The target was the UPF0223 protein BCAH187_A4080 from Bacillus cereus.

Target sequence: MEYQYPLDYDWSNEEMVTIVKFYEAIEKAYEKGIVREELMGLYRRFKEIVPSKAEEKKIDKEFQEVSGYSIYRAIQKAKEIEEEKLVKM

Starting antibody Fv: VH: EVQLVQSGAEVKKPGASVKVSCKASGYTFTYSIAHWVRQAPGQGLEWIGYIFDSVGRITYARKFQGRVTMTADTSTSTVYMELSSLRSEDTAVYYCARLDLSGDKLFVYWGQGTLVTVSS VL: DVQVTQSPSSLSASVGDRVTITCRSSQSVIAPDGKNVLSWYLHKPGKAPQLLIYEASTRASGVPDRFSGSGSGTDFTLTISSLQPEDFATYYCQQQHGQTYTFGQGTKVEIK

Co-folded model of the target and the binder:
Amino acid sequence: MEYQYPLDYDWSNEEMVTIVKFYEAIEKAYEKGIVREELMGLYRRFKEIVPSKAEEKKIDKEFQEVSGYSIYRAIQKAKEIEEEKLVKM
Amino acid sequence: EVQLVQSGAEVKKPGASVKVSCKASGYTFTYSIAHWVRQAPGQGLEWIGYIFDSVGRITYARKFQGRVTMTADTSTSTVYMELSSLRSEDTAVYYCARLDLSGDKLFVYWGQGTLVTVSS
Amino acid sequence: DVQVTQSPSSLSASVGDRVTITCRSSQSVIAPDGKNVLSWYLHKPGKAPQLLIYEASTRASGVPDRFSGSGSGTDFTLTISSLQPEDFATYYCQQQHGQTYTFGQGTKVEIK
């Protein structure tokens, strides 16, 4: 599947890599499943780059428009399950 | 062990082009950024640009804009830098470097360097 | 254009000396996450550069603890607390501003 990730020109190289890994983790949650701690670790890094809830919602909308996947729903699912379990949407 | 292996030394005439390759082995970079850096004789390190092929982002230093093209072949884990309209001042060792972020730690892997000599 | 200036351009030192190298940028290197996108590299003739410090103060994996970095915004320092024989090299700071990178001109550390 070919779609372009939403990326901000203000992000550093390290930040871009981090965000892309986080987008891939969301995709894994919907497709094959991902270990809760892996997803939440990447989400924590994402929130360091994007601390604003408003900007997070904007990115979630943009990502959902291209991927069909919801960041918000994946993270809420991860919060509901036990450590070391798979998040599978 | 992670290794970046670059193509061999090249001798070129002014006005020609050179294409340097950089192949990763011993590790699969899922998402990484590849930089090209050069050092001319008696000079410091000079950044040329980077390619983040998986997301379609490429950036060149202003000095090289219009003369440099970077490409990638994901199937062979190889990145390329092509420099055209060569001049004697382009004589340098050209390095590739690949960034990998594992957890919260940054790793930077370097190729061995490729000497490009431009002589009249 | 961002200017990156290292000081000094060269220095002579003995094994065991404390060495301090500074890097000054014409613009702040602080990224959206609040971290400084400023790295320090070691480079020896005939070898590839080696990352020492990233994010101004974070030591790269495998780098000895005698190397430390400090500073924020525009002014940064690399310190080698006790110089070892393998530390005679040229040191570069590198900053990222937006989508571009700039190296300082380098600092050559020579044996006295």

All structures were computed, and the binding outcomes are predictions drawn from them, not measurements.

## Round 1: heavy-chain CDR3

Heavy-chain L101W, D104G and L106S (numbered sequentially along each chain) had a strongly negative predicted effect relative to the starting design, which was retained. Leu101 had rested against target Val17 and Thr18, with a backbone hydrogen bond to target Lys21. Leu106 had met target Glu14, and Asp104 had grazed target Arg45. The variant could not be placed reliably, so its contacts offered no explanation.

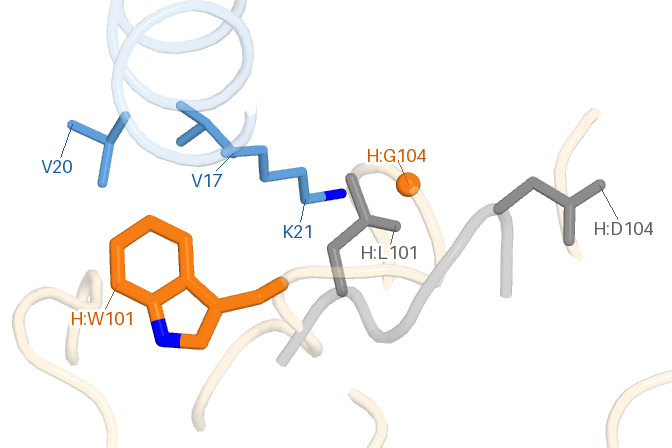
Heavy-chain L101W and D104G near target Val17, Val20 and Lys21, with the old binder overlaid on the new pose, old side chains gray, new ones orange and target residues blue. Only one of the repeated predictions is pictured each time, with dashes for its possible hydrogen bonds; the discussion ignores those that don't recur across predictions.

## Round 2: heavy-chain CDR2, light-chain CDR3

The predicted effect of heavy-chain S54R and R57E with light-chain Q96E was strongly positive, and all three were kept. Ser54 had lacked a stable partner, whereas Arg54 formed a salt bridge with target Glu24. Position 57 shifted from target Tyr9 to Met16. Glu96 stayed against target Ser12 without glutamine's hydrogen bond to the target Asn13 backbone, although later models showed that bond. The new charge pair may have helped, but no substitution was isolated.

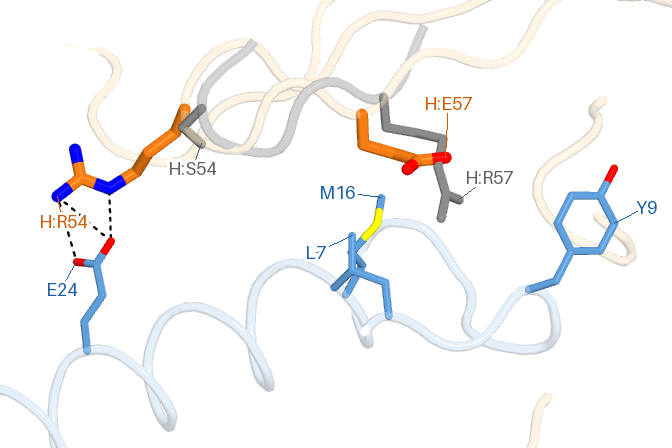
Heavy-chain R57E and S54R with target Leu7, Tyr9, Met16 and Glu24.

## Round 3: light-chain position 55

Light-chain E55R, in CDR2, had a slightly positive predicted effect and joined the best design so far. Glu55 had sat near target Glu14, another negative charge. Arginine turned that likely repulsion into a salt bridge, which probably explained the gain.

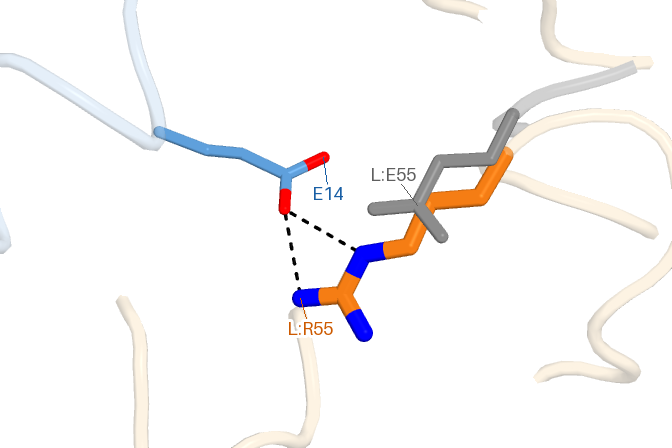
Light-chain E55R beside target Glu14.

## Round 4: heavy-chain position 101

Alone, heavy-chain L101W was about neutral in the prediction and was not kept. Like leucine, tryptophan lay against target Glu14 and Val17 and made the backbone hydrogen bond to target Lys21. This helical surface apparently accepted a larger hydrophobic group without rewarding it. The loss in round 1 therefore probably involved the other substitutions or their combination with this one.

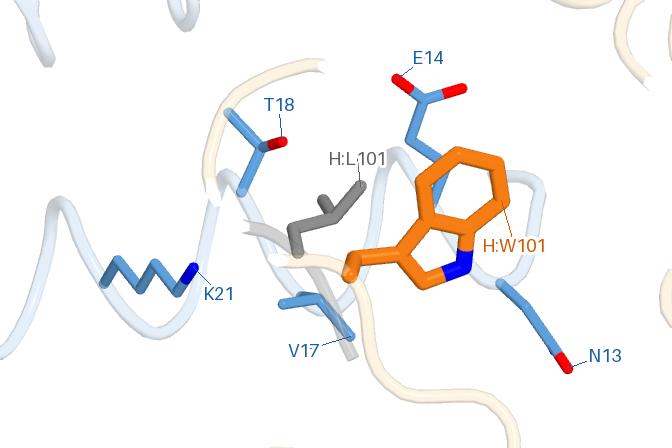
Heavy-chain L101W with target Glu14, Val17 and Lys21.

## Round 5: heavy-chain CDR3, light-chain CDR1 and CDR2

Combining heavy-chain L99M with light-chain D33S and R55E left predicted binding essentially unchanged, and none was carried forward. Either side chain at heavy-chain 99 only brushed target Asn13. Ser33 replaced aspartate's like-charge approach to target Glu15 with a hydrogen bond, but gave up a salt bridge to target Arg45 and contact with target Glu48 and Ile49. R55E restored the acid beside target Glu14, possibly cancelling a benefit from serine.

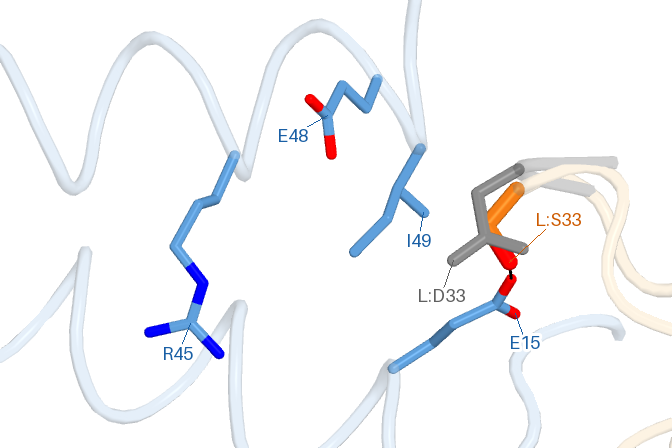
Light-chain D33S with target Glu15, Arg45, Glu48 and Ile49.

## Round 6: light-chain CDR1 and CDR3

Light-chain D33S, V37S, G98K and T100I had a positive predicted effect, giving a new best design so far. Ser33 again traded the salt bridge to target Arg45 for a hydrogen bond to target Glu15, this time with light-chain Arg55 in place. Gly98 had skimmed target Tyr9 and Trp11, while Lys98 formed a salt bridge with target Asp10. Position 37 remained marginal to target Ser12, and position 100 had no lasting contact. A better match to the target's acids was the likeliest reason, though the credit could not be divided.

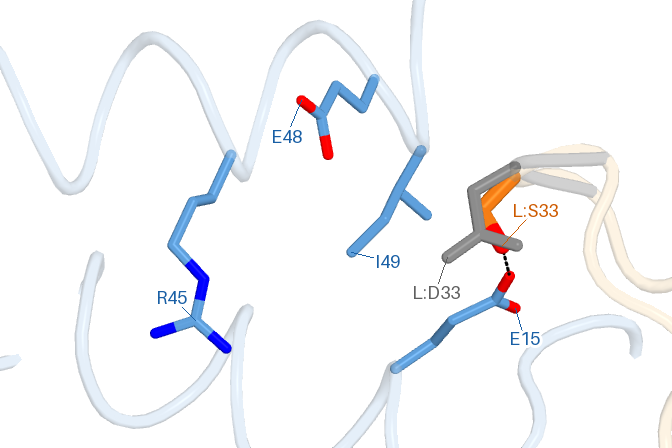
Light-chain D33S among target Glu15, Arg45, Glu48 and Ile49.

## Round 7: light-chain position 33

The prediction for light-chain S33N was roughly neutral, so serine stayed. Asparagine reproduced its hydrogen bonding to target Glu15 and its contact with target Ile49, suggesting that either compact, uncharged donor could serve here.

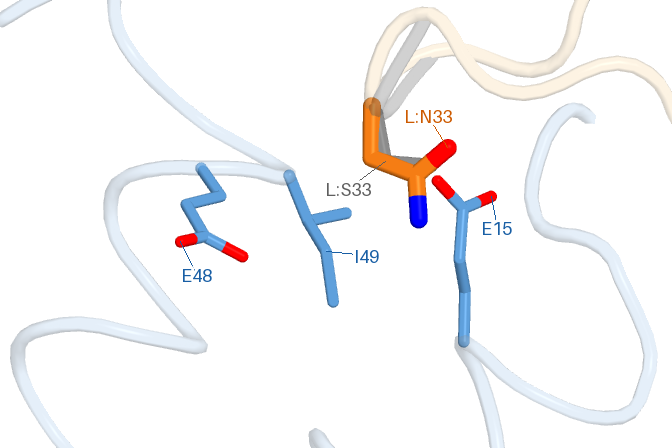
Light-chain S33N with target Glu15, Glu48 and Ile49.

## Round 8: heavy-chain position 33

Heavy-chain I33S, in CDR1, had a negative predicted effect and was dropped. Isoleucine had covered target Asn13 and Val17, whereas serine only hydrogen-bonded to the former. Heavy-chain His35 also lost its bond to target Asn13, and heavy-chain Tyr50 and Phe52 lost contact with target Met16 and Val20, respectively. The new polar bond apparently could not replace hydrophobic bulk against the helix.

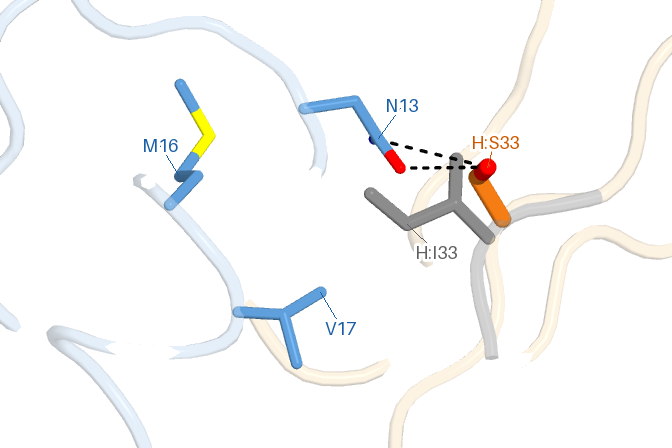
Heavy-chain I33S with target Asn13, Met16 and Val17.

## Round 9: CDR1 and CDR3 of both chains

For heavy-chain I33V and F107K with light-chain S33L and E96Q, the predicted effect was negative, and the set was discarded. The shorter heavy-chain Val33 reached target Asn13 but no longer Val17. Light-chain Leu33 kept the backbone hydrogen bond to target Glu15 but could not supply the side-chain one. Light-chain Gln96 lacked the bond to the target Asn13 backbone, and heavy-chain 107 had no persistent target contact before or after. Any of these substitutions could have contributed.

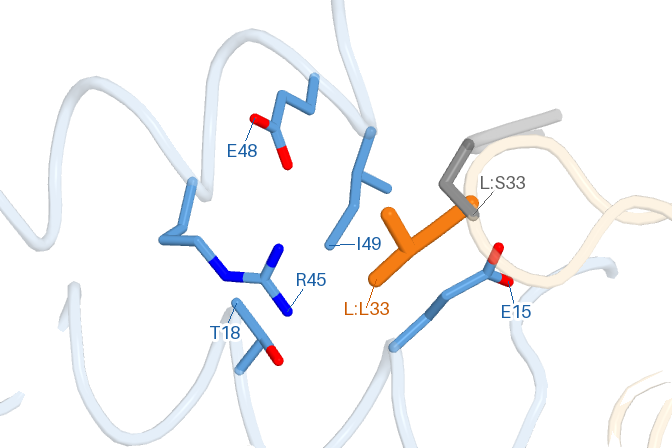
Light-chain S33L with target Glu15, Thr18, Arg45, Glu48 and Ile49.

## Round 10: CDR2 of both chains

Heavy-chain R54K and V55W with light-chain R55N were strongly negative in predicted effect and were not adopted. Lys54 retained neither arginine's hydrogen bond to target Tyr5 nor its salt bridge to target Glu24. Heavy-chain Trp55 left target Leu7 and spread over target Tyr5, Val20 and Glu24, perhaps crowding out its neighbor. Light-chain Asn55 reduced the salt bridge with target Glu14 to a hydrogen bond, although light-chain Lys35 then paired with that acid.

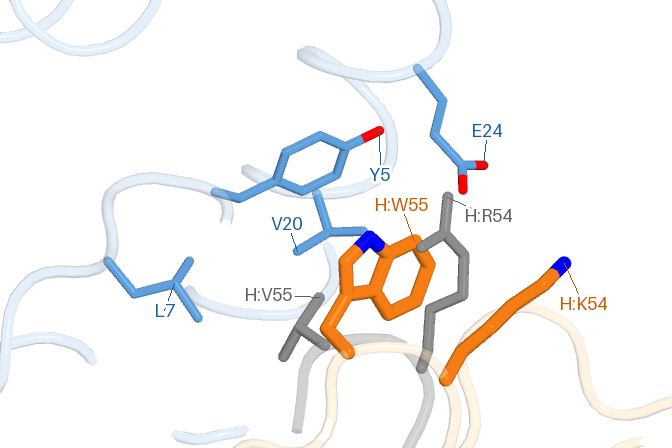
Heavy-chain V55W and R54K with target Tyr5, Leu7, Val20 and Glu24.

## Round 11: heavy-chain CDR2, light-chain CDR1 and CDR3

A large negative predicted effect followed heavy-chain Y50I with light-chain S33N and Q99W, so the best design so far stood. Ile50 lost tyrosine's contact with target Met16, and heavy-chain His35 lost its bond to target Asn13. Trp99 preserved most of glutamine's contacts but not the hydrogen bond to the target Asp8 backbone. Since S33N alone had been neutral, the cause probably lay at position 50, position 99 or both.

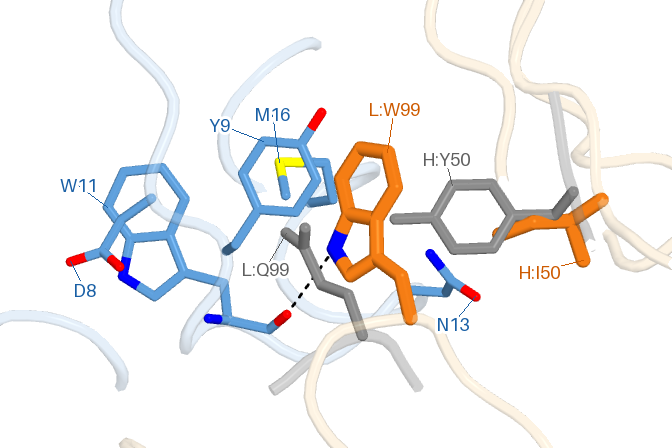
Light-chain Q99W and heavy-chain Y50I with target Asp8, Tyr9, Trp11, Asn13 and Met16.

## Round 12: heavy-chain CDR2 and CDR3

Heavy-chain R54P, E57L and S102L gave a negative predicted effect and were set aside. Pro54 lost the links to target Tyr5 and Glu24. Leu57 kept target Met16 and added Tyr9, while position 102 remained without a stable partner. Heavy-chain Tyr31 also lost its hydrogen bond to target Glu24, and heavy-chain Tyr50 left target Met16. Proline's rigid backbone may have disturbed the loop and its neighbors.

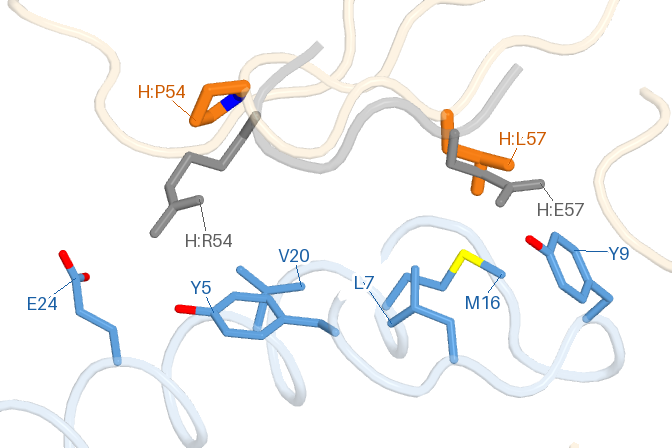
Heavy-chain E57L and R54P with target Tyr5, Tyr9, Met16 and Glu24.

## Round 13: heavy-chain position 54

Heavy-chain R54L made little predicted difference, and arginine was retained. Leucine only grazed target Met1, Val20 and Glu24, giving up both the salt bridge and the hydrogen bond to target Tyr5. Those interactions thus appeared dispensable here, and they were unlikely to explain rounds 2, 10 and 12 by themselves.

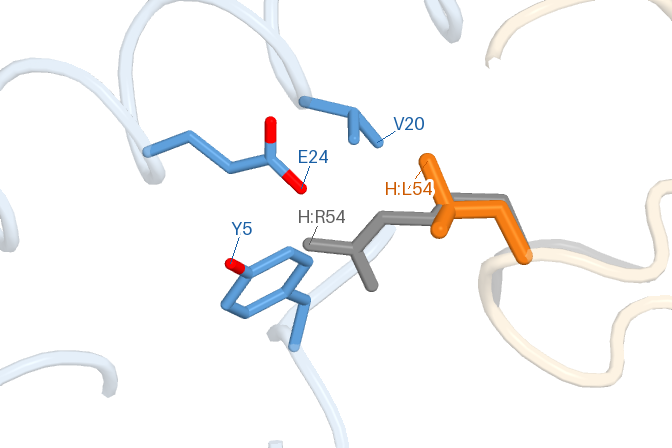
Heavy-chain R54L with target Tyr5, Val20 and Glu24.

## Round 14: light-chain CDR1 and CDR3

Together, light-chain P32F, S33H, E96S and K98Y had a strongly negative predicted effect and were rejected. Phe32 kept target Trp11 but exchanged target Asp10 and Glu15 for Ile49. His33 met target Glu48 instead of bonding to Glu15. Ser96 lost the bond to the target Asn13 backbone, and Tyr98 lost the salt bridge to target Asp10. Bulkier side chains and missing polar partners probably combined to unseat these loops.

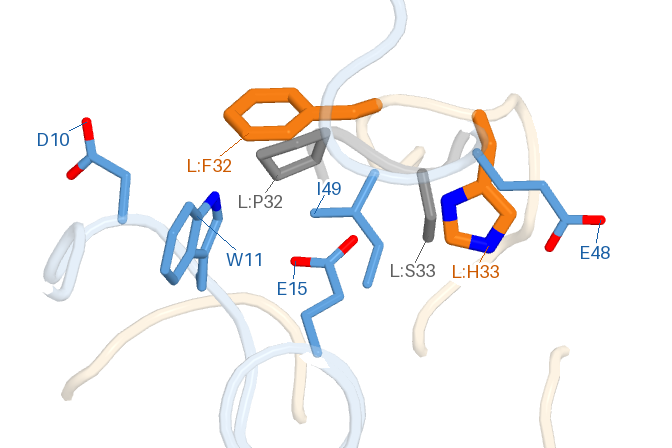
Light-chain P32F and S33H with target Asp10, Trp11, Glu15, Glu48 and Ile49.

## Round 15: light-chain position 33

On its own, light-chain S33L was strongly negative in the prediction and was not kept. Leucine lost all hydrogen bonding to target Glu15 and settled against target Glu48, Ile49 and Pro51. Neighboring light-chain Pro32 came away from target Asp10, Trp11 and Glu15, suggesting that the larger, nonpolar side chain displaced the loop. Why the backbone bond survived the same substitution in the milder round 9 was unclear.

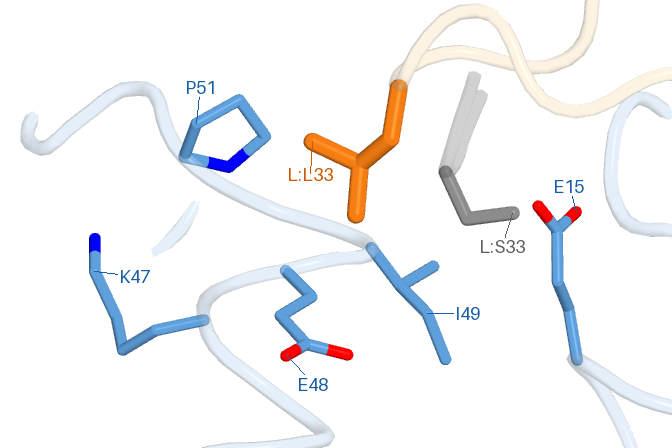
Light-chain S33L with target Glu15, Glu48, Ile49 and Pro51.

## Resulting design

The best design overall carried heavy-chain S54R and R57E with light-chain D33S, V37S, E55R, Q96E, G98K and T100I. Their combined predicted effect was strongly positive relative to the start, and the interface was modeled with confidence.

Final sequence: VH: EVQLVQSGAEVKKPGASVKVSCKASGYTFTYSIAHWVRQAPGQGLEWIGYIFDRVGEITYARKFQGRVTMTADTSTSTVYMELSSLRSEDTAVYYCARLDLSGDKLFVYWGQGTLVTVSS VL: DVQVTQSPSSLSASVGDRVTITCRSSQSVIAPSGKNSLSWYLHKPGKAPQLLIYRASTRASGVPDRFSGSGSGTDFTLTISSLQPEDFATYYCQQEHKQIYTFGQGTKVEIK

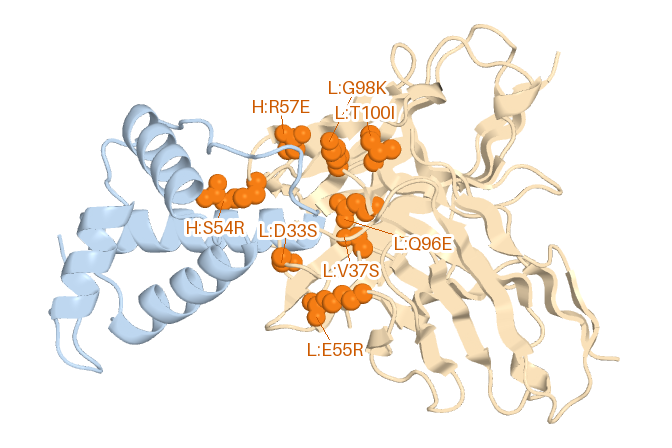
The final complex, with the target pale blue, the binder pale orange and side chains that differ from the start as orange spheres.

## What the predictions favored

Along the target helix bearing Met16, Val17 and Val20, the predictions favored hydrophobic and aromatic cover from heavy-chain Tyr31, Ile33, Tyr50, Phe52 and Leu101. Target Asn13 was held by hydrogen bonds from heavy-chain His35 and light-chain Glu96 and Tyr101, while light-chain Gln99 bonded to the backbone of the preceding target loop. Several of these positions were never varied, so their importance rested on modeled contacts alone.

Near the target's acids, the predictions favored light-chain Arg55 opposite Glu14 and a compact, neutral donor, serine or asparagine, at light-chain 33 opposite Glu15. Light-chain Lys98 opposite target Asp10 fitted this pattern, though it was never tested alone. Heavy-chain 54 tolerated leucine, and heavy-chain 101 tolerated tryptophan.

The clearest things to avoid were leucine at light-chain 33, serine at heavy-chain 33 and, more mildly, an acid at light-chain 55. Large aromatics at heavy-chain 55 or light-chain 32 and 99, proline at heavy-chain 54 and loss of heavy-chain Tyr50 were also disfavored in the predictions, but were tested only alongside other substitutions.